The target is a bacterial DUF2513 domain-containing protein.

Target sequence: MKRDWDVIRKILLKVESLPTDDSQVDSTEFEDRGIPNEVAAYHMALLQEAGIIEGGGRKGSSSPYRFAFRLTWQGHELLDQIRRDTVWAAIKARLMQSGVDASVEAVRLAASSLLKQMLD

Starting binder sequence: SEEAEEELEEEFELVVREVSRLFLKLAVKESGLTDLEEIKAHLKTELANFIEEMVGVIRETIGKKSEARFRRYARMFAETAEEELEAYIEELQ

This is the structural model for those sequences.
Amino acid sequence: MKRDWDVIRKILLKVESLPTDDSQVDSTEFEDRGIPNEVAAYHMALLQEAGIIEGGGRKGSSSPYRFAFRLTWQGHELLDQIRRDTVWAAIKARLMQSGVDASVEAVRLAASSLLKQMLD
Amino acid sequence: SEEAEEELEEEFELVVREVSRLFLKLAVKESGLTDLEEIKAHLKTELANFIEEMVGVIRETIGKKSEARFRRYARMFAETAEEELEAYIEELQ
């Protein structure tokens, strides 16, 4: 199974959203977003092994189940980078869509388009 | 959901920060100005116009759905863009 960065992003965002109490994110919680438990558990296992999340579960199990209760410092740094890259990709796509060089006008149009999409 | 809205607010702030910084850099480049005081005045005027325009876009998009939601995002846009202006002016000095 190859790493899927969209799955990784969704896991990290969900773990970041946890309050400071005893709550946790289970690998089964992603099925309503179209991510099978075995896919989520696989990625959570890799993220824990890499020191990105703190959690637990059964490694190498035929019935995978994993959970996470926080991001590590490195996990926060990775998520911040993913967010910035995602935002930059969206901005670049809109600037490139016009086929003109970057300009104040192009940025205004890109910003307008992005805000409409985000808030609609 | 409340969780989804919190994620949107974080993404929105990042978008505002990145587009504002890019806007300021291009505004200086396109101005052709070399005098620092003229550049600062130009950036303040241009960013104010940019903020007003984008707040209008937020109003048009949200407007009738929720006055509270409009005010939240408009404030976030203005405050974040103004933070980037201040940071960029410091870099020029």

Every structure and binding outcome here is computed, not measured by experiment.

## Variant 1

Before E3R goes on the order sheet, does it hurt binding?

Prediction: No, it is essentially neutral. On the binder's first helix, E3 only grazes target S17, while arginine rests against it and hydrogen-bonds to its backbone. The added contact brings no clear gain, so the starting design remains the running best.

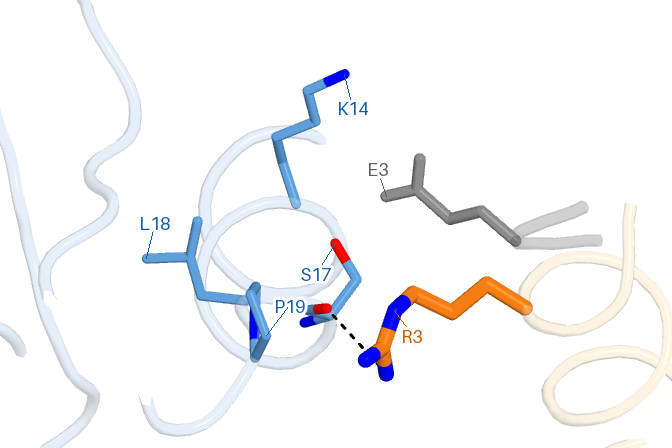
E3R near target K14 and S17, with the old side chain gray, the new one orange and target residues blue. The close-ups each come from a single predicted structure, whose polar contacts are dashed; the discussion ignores those that don't recur across predictions.

## Variant 2

If we make F23L+L26F, do we lose affinity?

Prediction: No, we gain it. In helix 1, the smaller L23 keeps target V104 and trades R108 for V107. F26 retains the leucine's contacts with target A102 and S103 and also reaches V104 and V107. Fuller burial of these valines plausibly helps, and both mutations enter the running best.

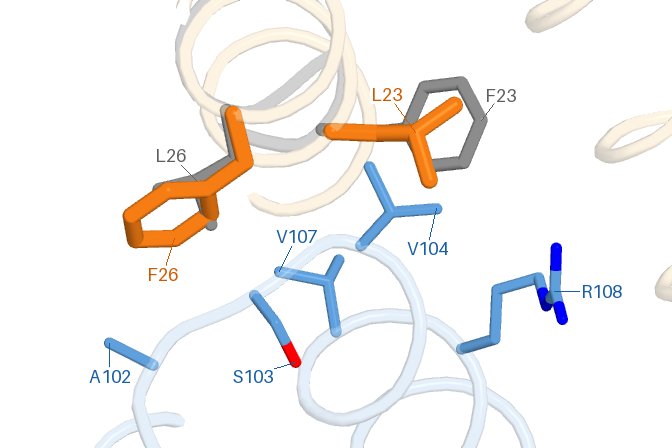
F23L+L26F beside target A102, S103, V104, V107 and R108.

## Variant 3

Does E10M+F12L+F26L+E53L make this a better binder?

Prediction: No, a far worse one. M10 and L53 give up salt bridges to target R83 and R108, respectively. The smaller L12 loses target L119, and L26 loses V104 and V107. Thinner hydrophobic packing may contribute, but the blame cannot be divided among the mutations.

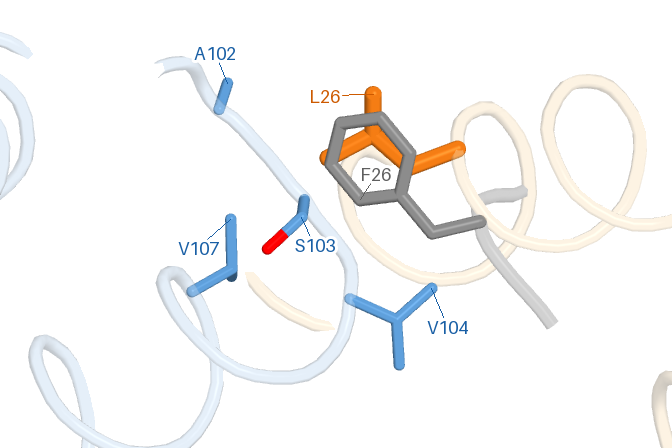
F26L beside target A102, S103, V104 and V107.

## Variant 4

Is binding worse or better with F26N?

Prediction: Worse. Asparagine hydrogen-bonds to the backbone of target A102 but leaves V104 and V107, and binder L22 and L23 also lose contacts. The polar bond apparently cannot replace a ring covering nonpolar surface, so F26 stays.

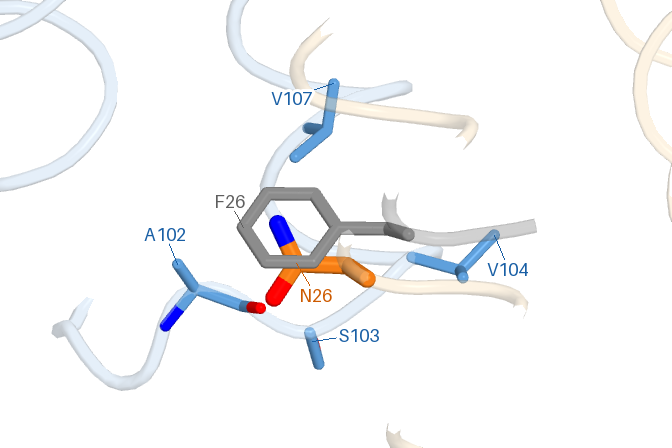
F26N beside target A102, S103, V104 and V107.

## Variant 5

Could you say whether E30Y is a favourable change for binding?

Prediction: No, it is strongly unfavourable. Binder E30 lies against target S103 and V104 and hydrogen-bonds to the V104 backbone, where a carboxylate suits the start of a helix. The tyrosine variant cannot be placed reliably, so its contacts are unknown. Losing that bond is a possible cause.

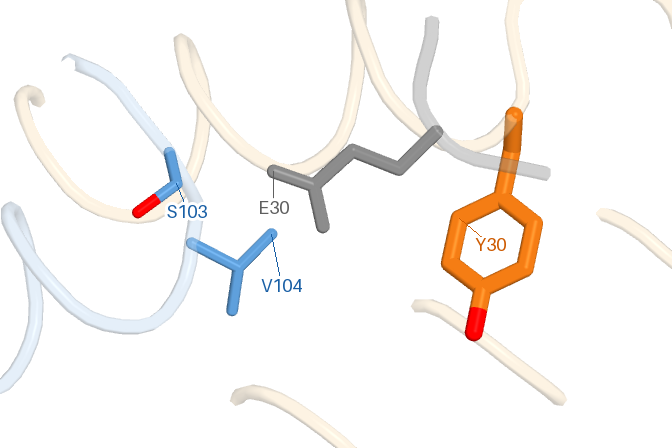
E30Y near target S103 and V104, with the variant laid onto the earlier design's pose.

## Variant 6

Does E18N+L22I+E30R+T61I outperform the running best at binding?

Prediction: No, it underperforms badly. N18 loses the glutamate's contacts with target W88 and I91, while I22 shifts from V107 toward V87 and I91. R30 lacks the bond to the target V104 backbone. In helix 2, I61 adds target L115 and D120, without rescuing the set. The loss at position 30 echoes E30Y but is not isolated here.

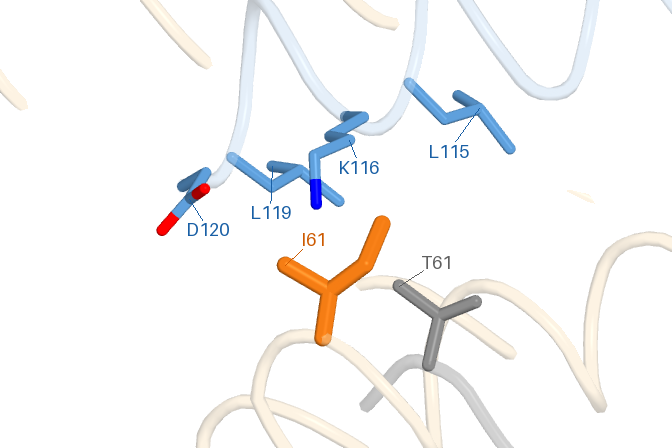
T61I beside target L115, K116, L119 and D120.

## Variant 7

Before we order E10D+E53D, does it hurt binding?

Prediction: No, it is about neutral. The shorter D10 loses both the salt bridge to target R83 and an unfavourable closeness to E16, which may cancel out. In helix 2, D53 still pairs with target R108. Neither mutation is kept.

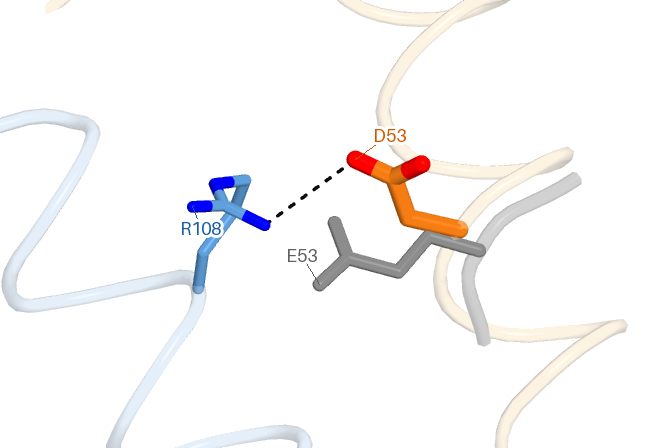
E53D beside target R108.

## Variant 8

Do we lose affinity by making E3Q?

Prediction: No, affinity is kept. In the running best, binder E3 forms a salt bridge with target K14. Glutamine exchanges this for packing and a hydrogen bond with S17. As with arginine, swapping polar contacts here seems to matter little, and E3 stays.

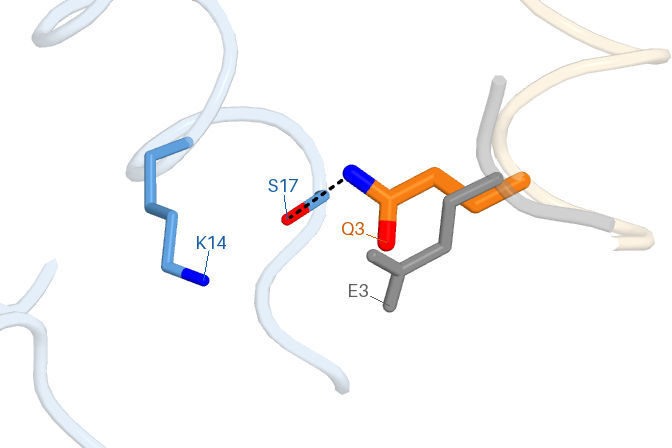
E3Q beside target K14 and S17.

## Variant 9

Does E3Y+E18I+V19T+E67P make this a better binder?

Prediction: Yes, it does. I18 loses the glutamate's hydrogen bond to target W88 but still meets V87, W88 and I91, a nonpolar patch that should suit isoleucine. T19 keeps the valine's contacts with target I91 and A111. Y3 gives up target K14 and just brushes L13, while position 67, in helix 3, makes no lasting contact before or after. No mutation can be credited alone, and all are carried forward.

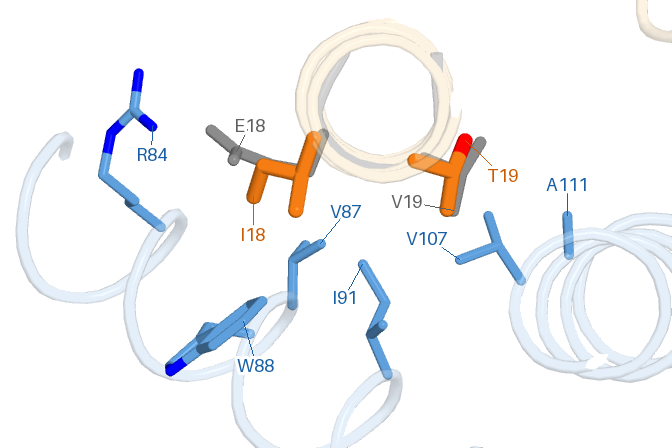
E18I+V19T beside target V87, W88, I91 and A111.

## Variant 10

With L8F, is binding worse or better?

Prediction: Neither; it is about unchanged. The larger ring in helix 1 keeps target M118 and adds L119, and binder F12 regains M118. Binder I58, however, loses target L115. Packing seems to be redistributed more than improved, so L8 stays.

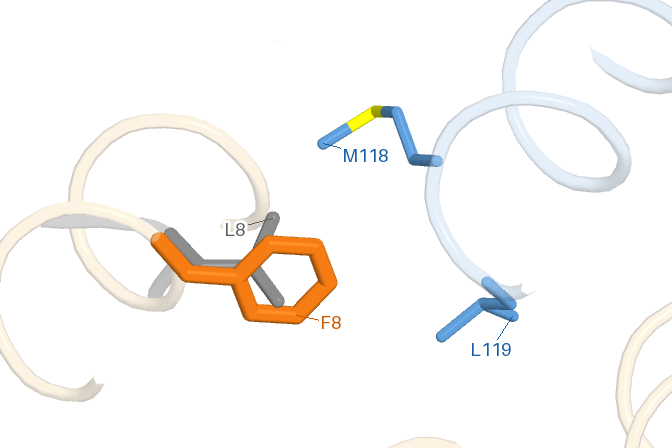
L8F beside target M118 and L119.

## Variant 11

May I ask whether L14I is favourable for binding?

Prediction: It is neutral, neither favourable nor harmful. At binder position 14, in helix 1, both isomers lie against target R83, R84 and V87. The site apparently accepts either branching pattern, and the running best keeps leucine.

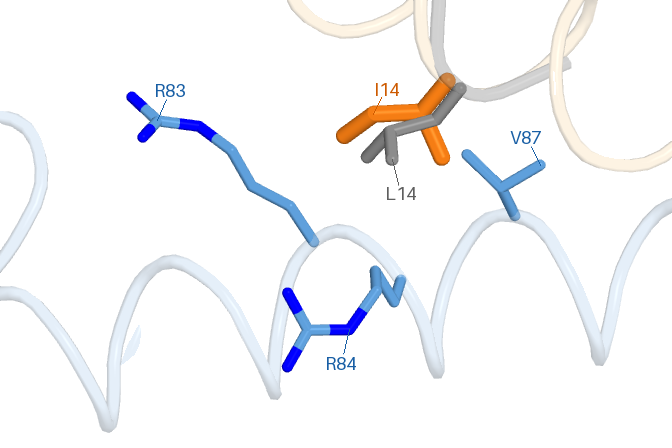
L14I beside target R83, R84 and V87.

## Variant 12

Does the L14M+E53M variant bind better than the running best?

Prediction: No, it underperforms. M14 keeps target R84 and V87 but leaves R83, which also loses its salt bridges with binder E7 and E10. M53 touches target R108 without pairing charges, and binder E46 takes over that bridge. Disruption around R83 is a plausible cause, though neither mutation is tested alone.

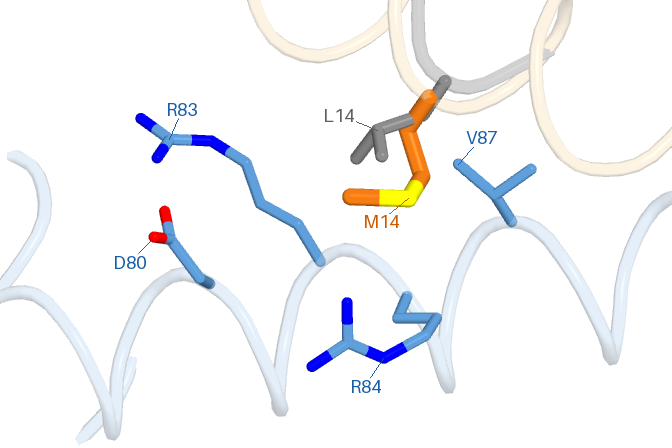
L14M beside target D80, R83, R84 and V87.

## Variant 13

Before E11R goes on the order sheet, does it hurt binding?

Prediction: No, it helps greatly. In helix 1, E11 rests on target M118, whereas arginine lies against R83. Binder Y3 now packs and hydrogen-bonds with target E16, and binder E7 moves away from that like charge, although binder E10 nears target D80. Contact between arginines does not readily explain the gain, which may come from the rearrangement around them. R11 joins the running best.

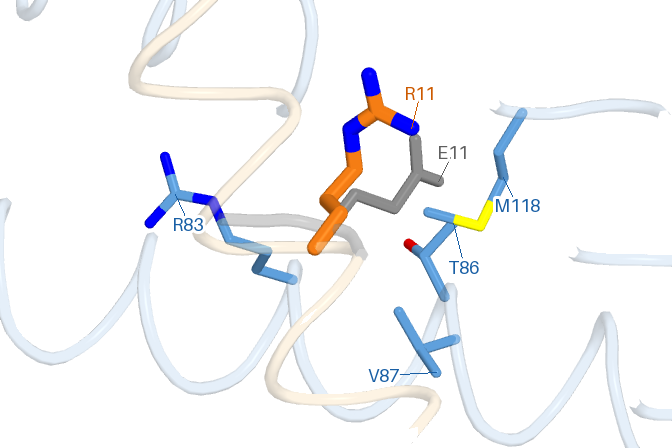
E11R beside target R83, T86, V87 and M118.

## Variant 14

If we make Y3F, does affinity drop?

Prediction: Yes, it falls sharply. Binder Y3 hydrogen-bonds to target E16 and the L13 backbone, and packs against E16 and S17. Phenylalanine keeps only the S17 contact. Since the mutation removes just the hydroxyl, those bonds probably matter a great deal with R11 present.

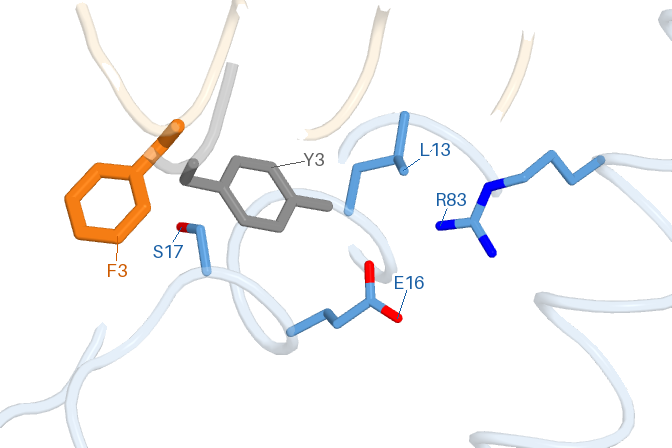
Y3F beside target L13, E16 and S17.

## Variant 15

Does Y3E improve this binder?

Prediction: No, it makes it much worse. Glutamate touches target S17 but loses the tyrosine's bonds to L13 and E16, and binder R11 leaves target R83. An acid is a poor partner for E16. Position 3 is tolerant in earlier variants, so its importance seems to depend on the surrounding design.

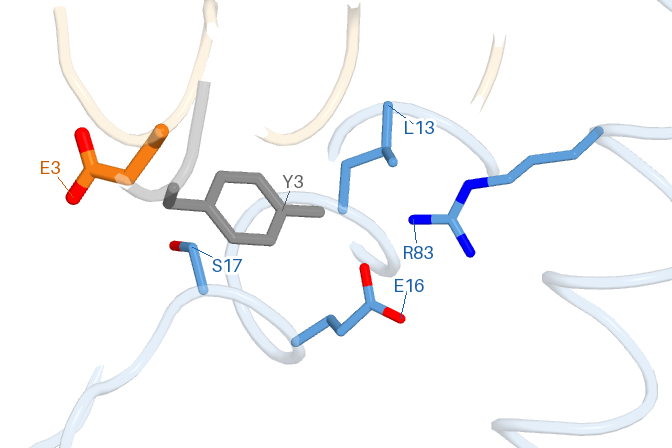
Y3E beside target L13, E16, S17 and R83.

## Variant 16

Is binding worse or better with R11Y+V57T?

Prediction: Worse. Y11 keeps target R83 and adds T86 and V87. In helix 2, T57 retains target S112 and K116 and gains a hydrogen bond to S112. Yet binder Y3 loses its hold on target E16 and S17, which may outweigh these additions. Neither mutation is adopted.

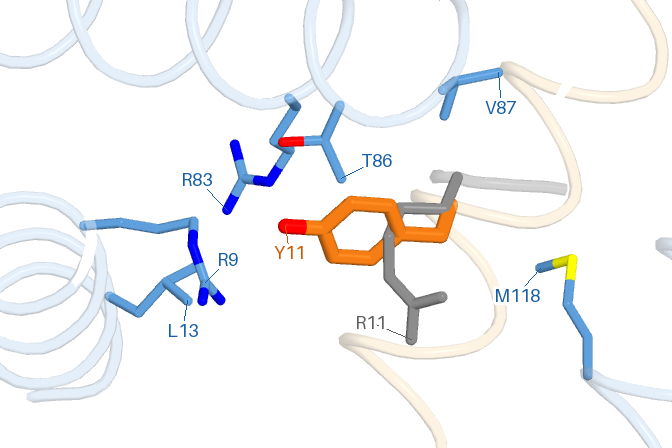
R11Y beside target R83, T86, V87 and M118.

## Variant 17

Could you say whether L23V+A27T+V57A+I62M favours binding?

Prediction: It is neutral overall. V23 keeps target V107 but loses V104, which T27, like alanine, only skims. A57 largely withdraws from target S112 and K116, and M62 takes over the isoleucine's contact with L119. A new salt bridge from binder E60 to target K116 may offset the lost packing. The running best is unchanged.

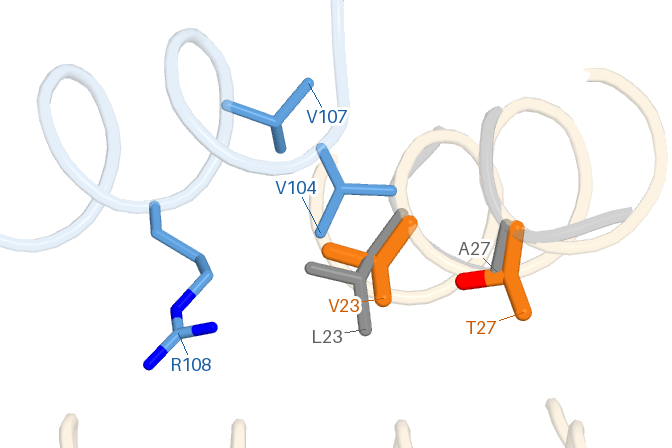
L23V+A27T beside target V104, V107 and R108.

## Variant 18

Does Y3F+L14T outperform the running best at binding?

Prediction: No, it falls far short. F3 loses the hydrogen bonds to target L13 and E16 and moves to target K14 and R33. T14 keeps the leucine's neighbours, but binder E10 and R11 leave target R83. Y3F alone gives a large predicted loss, so the effect of L14T is unclear.

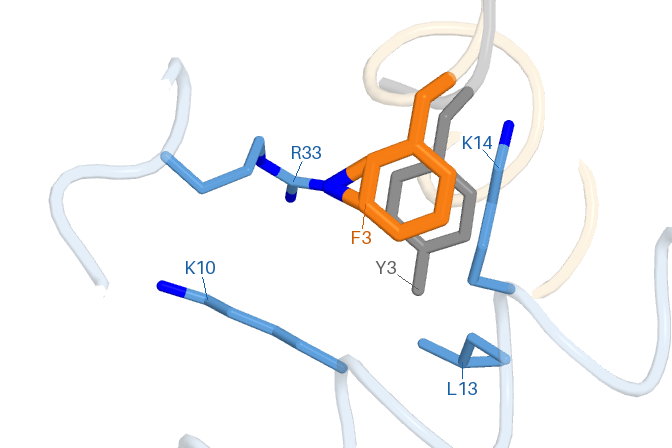
Y3F near target K10, L13, K14 and R33, with the old binder laid onto the new pose.

## Variant 19

Before we order E53Q, does it hurt binding?

Prediction: No, it is essentially neutral. Glutamine loses the salt bridge and scarcely reaches target R108, but binder E46 pairs with that arginine instead. This particular bridge seems replaceable, and E53 stays.

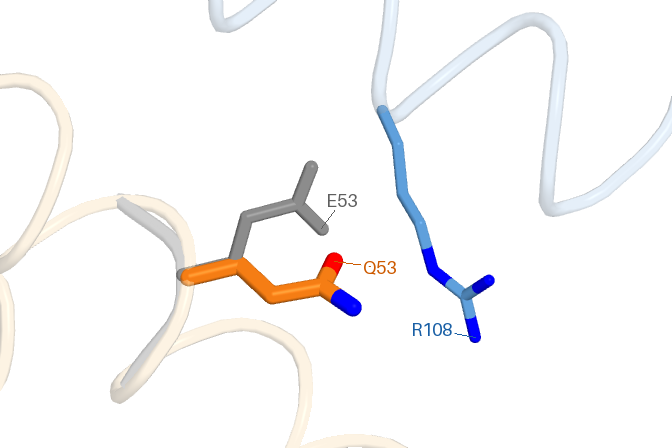
E53Q beside target R108.

## The resulting design

The overall best is variant 13, carrying E3Y+E11R+E18I+V19T+F23L+L26F+E67P. It is predicted to bind far better than the start, with a confidently modelled interface.

Final binder sequence: SEYAEEELEERFELVVRITSRLLLKFAVKESGLTDLEEIKAHLKTELANFIEEMVGVIRETIGKKSPARFRRYARMFAETAEEELEAYIEELQ

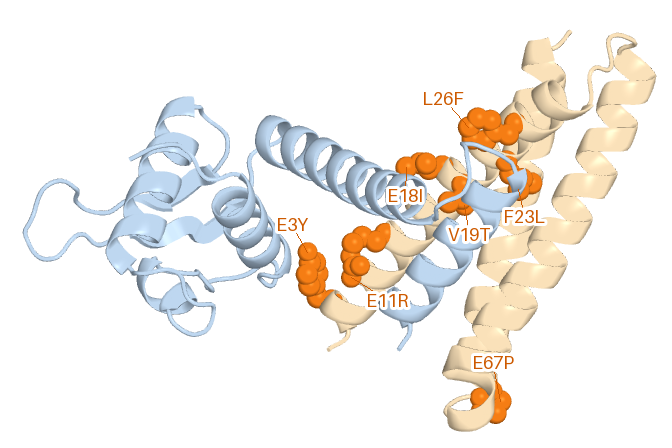
The final complex, with the target pale blue, the binder pale orange and side chains that differ from the start as orange spheres.

## What this target wants

The predictions favor a largely nonpolar binder face. Binder I18, T19, L22, L23 and F26 cover target W88, I91, V104, V107 and A111, with an aromatic ring preferred at 26. Binder L8, F12, V15, F50, M54, I58, I62, Y73 and F77 cover the target helix from A111 to L119, though most of these positions go untested.

Around that core, the predictions favor tyrosine at binder position 3, bonding to target L13 and E16, together with arginine at 11. They also favor glutamate at 30, bonding to the target V104 backbone. Leucine or isoleucine serves at 14, and glutamate or glutamine at 53, where E46 can step in to pair with target R108.

The changes to avoid, by these predictions, are removing the Y3 hydroxyl once R11 is present, making 26 small and polar, and replacing E30 with tyrosine. Extra contacts alone, as with E3R or L8F, bring no clear predicted gain.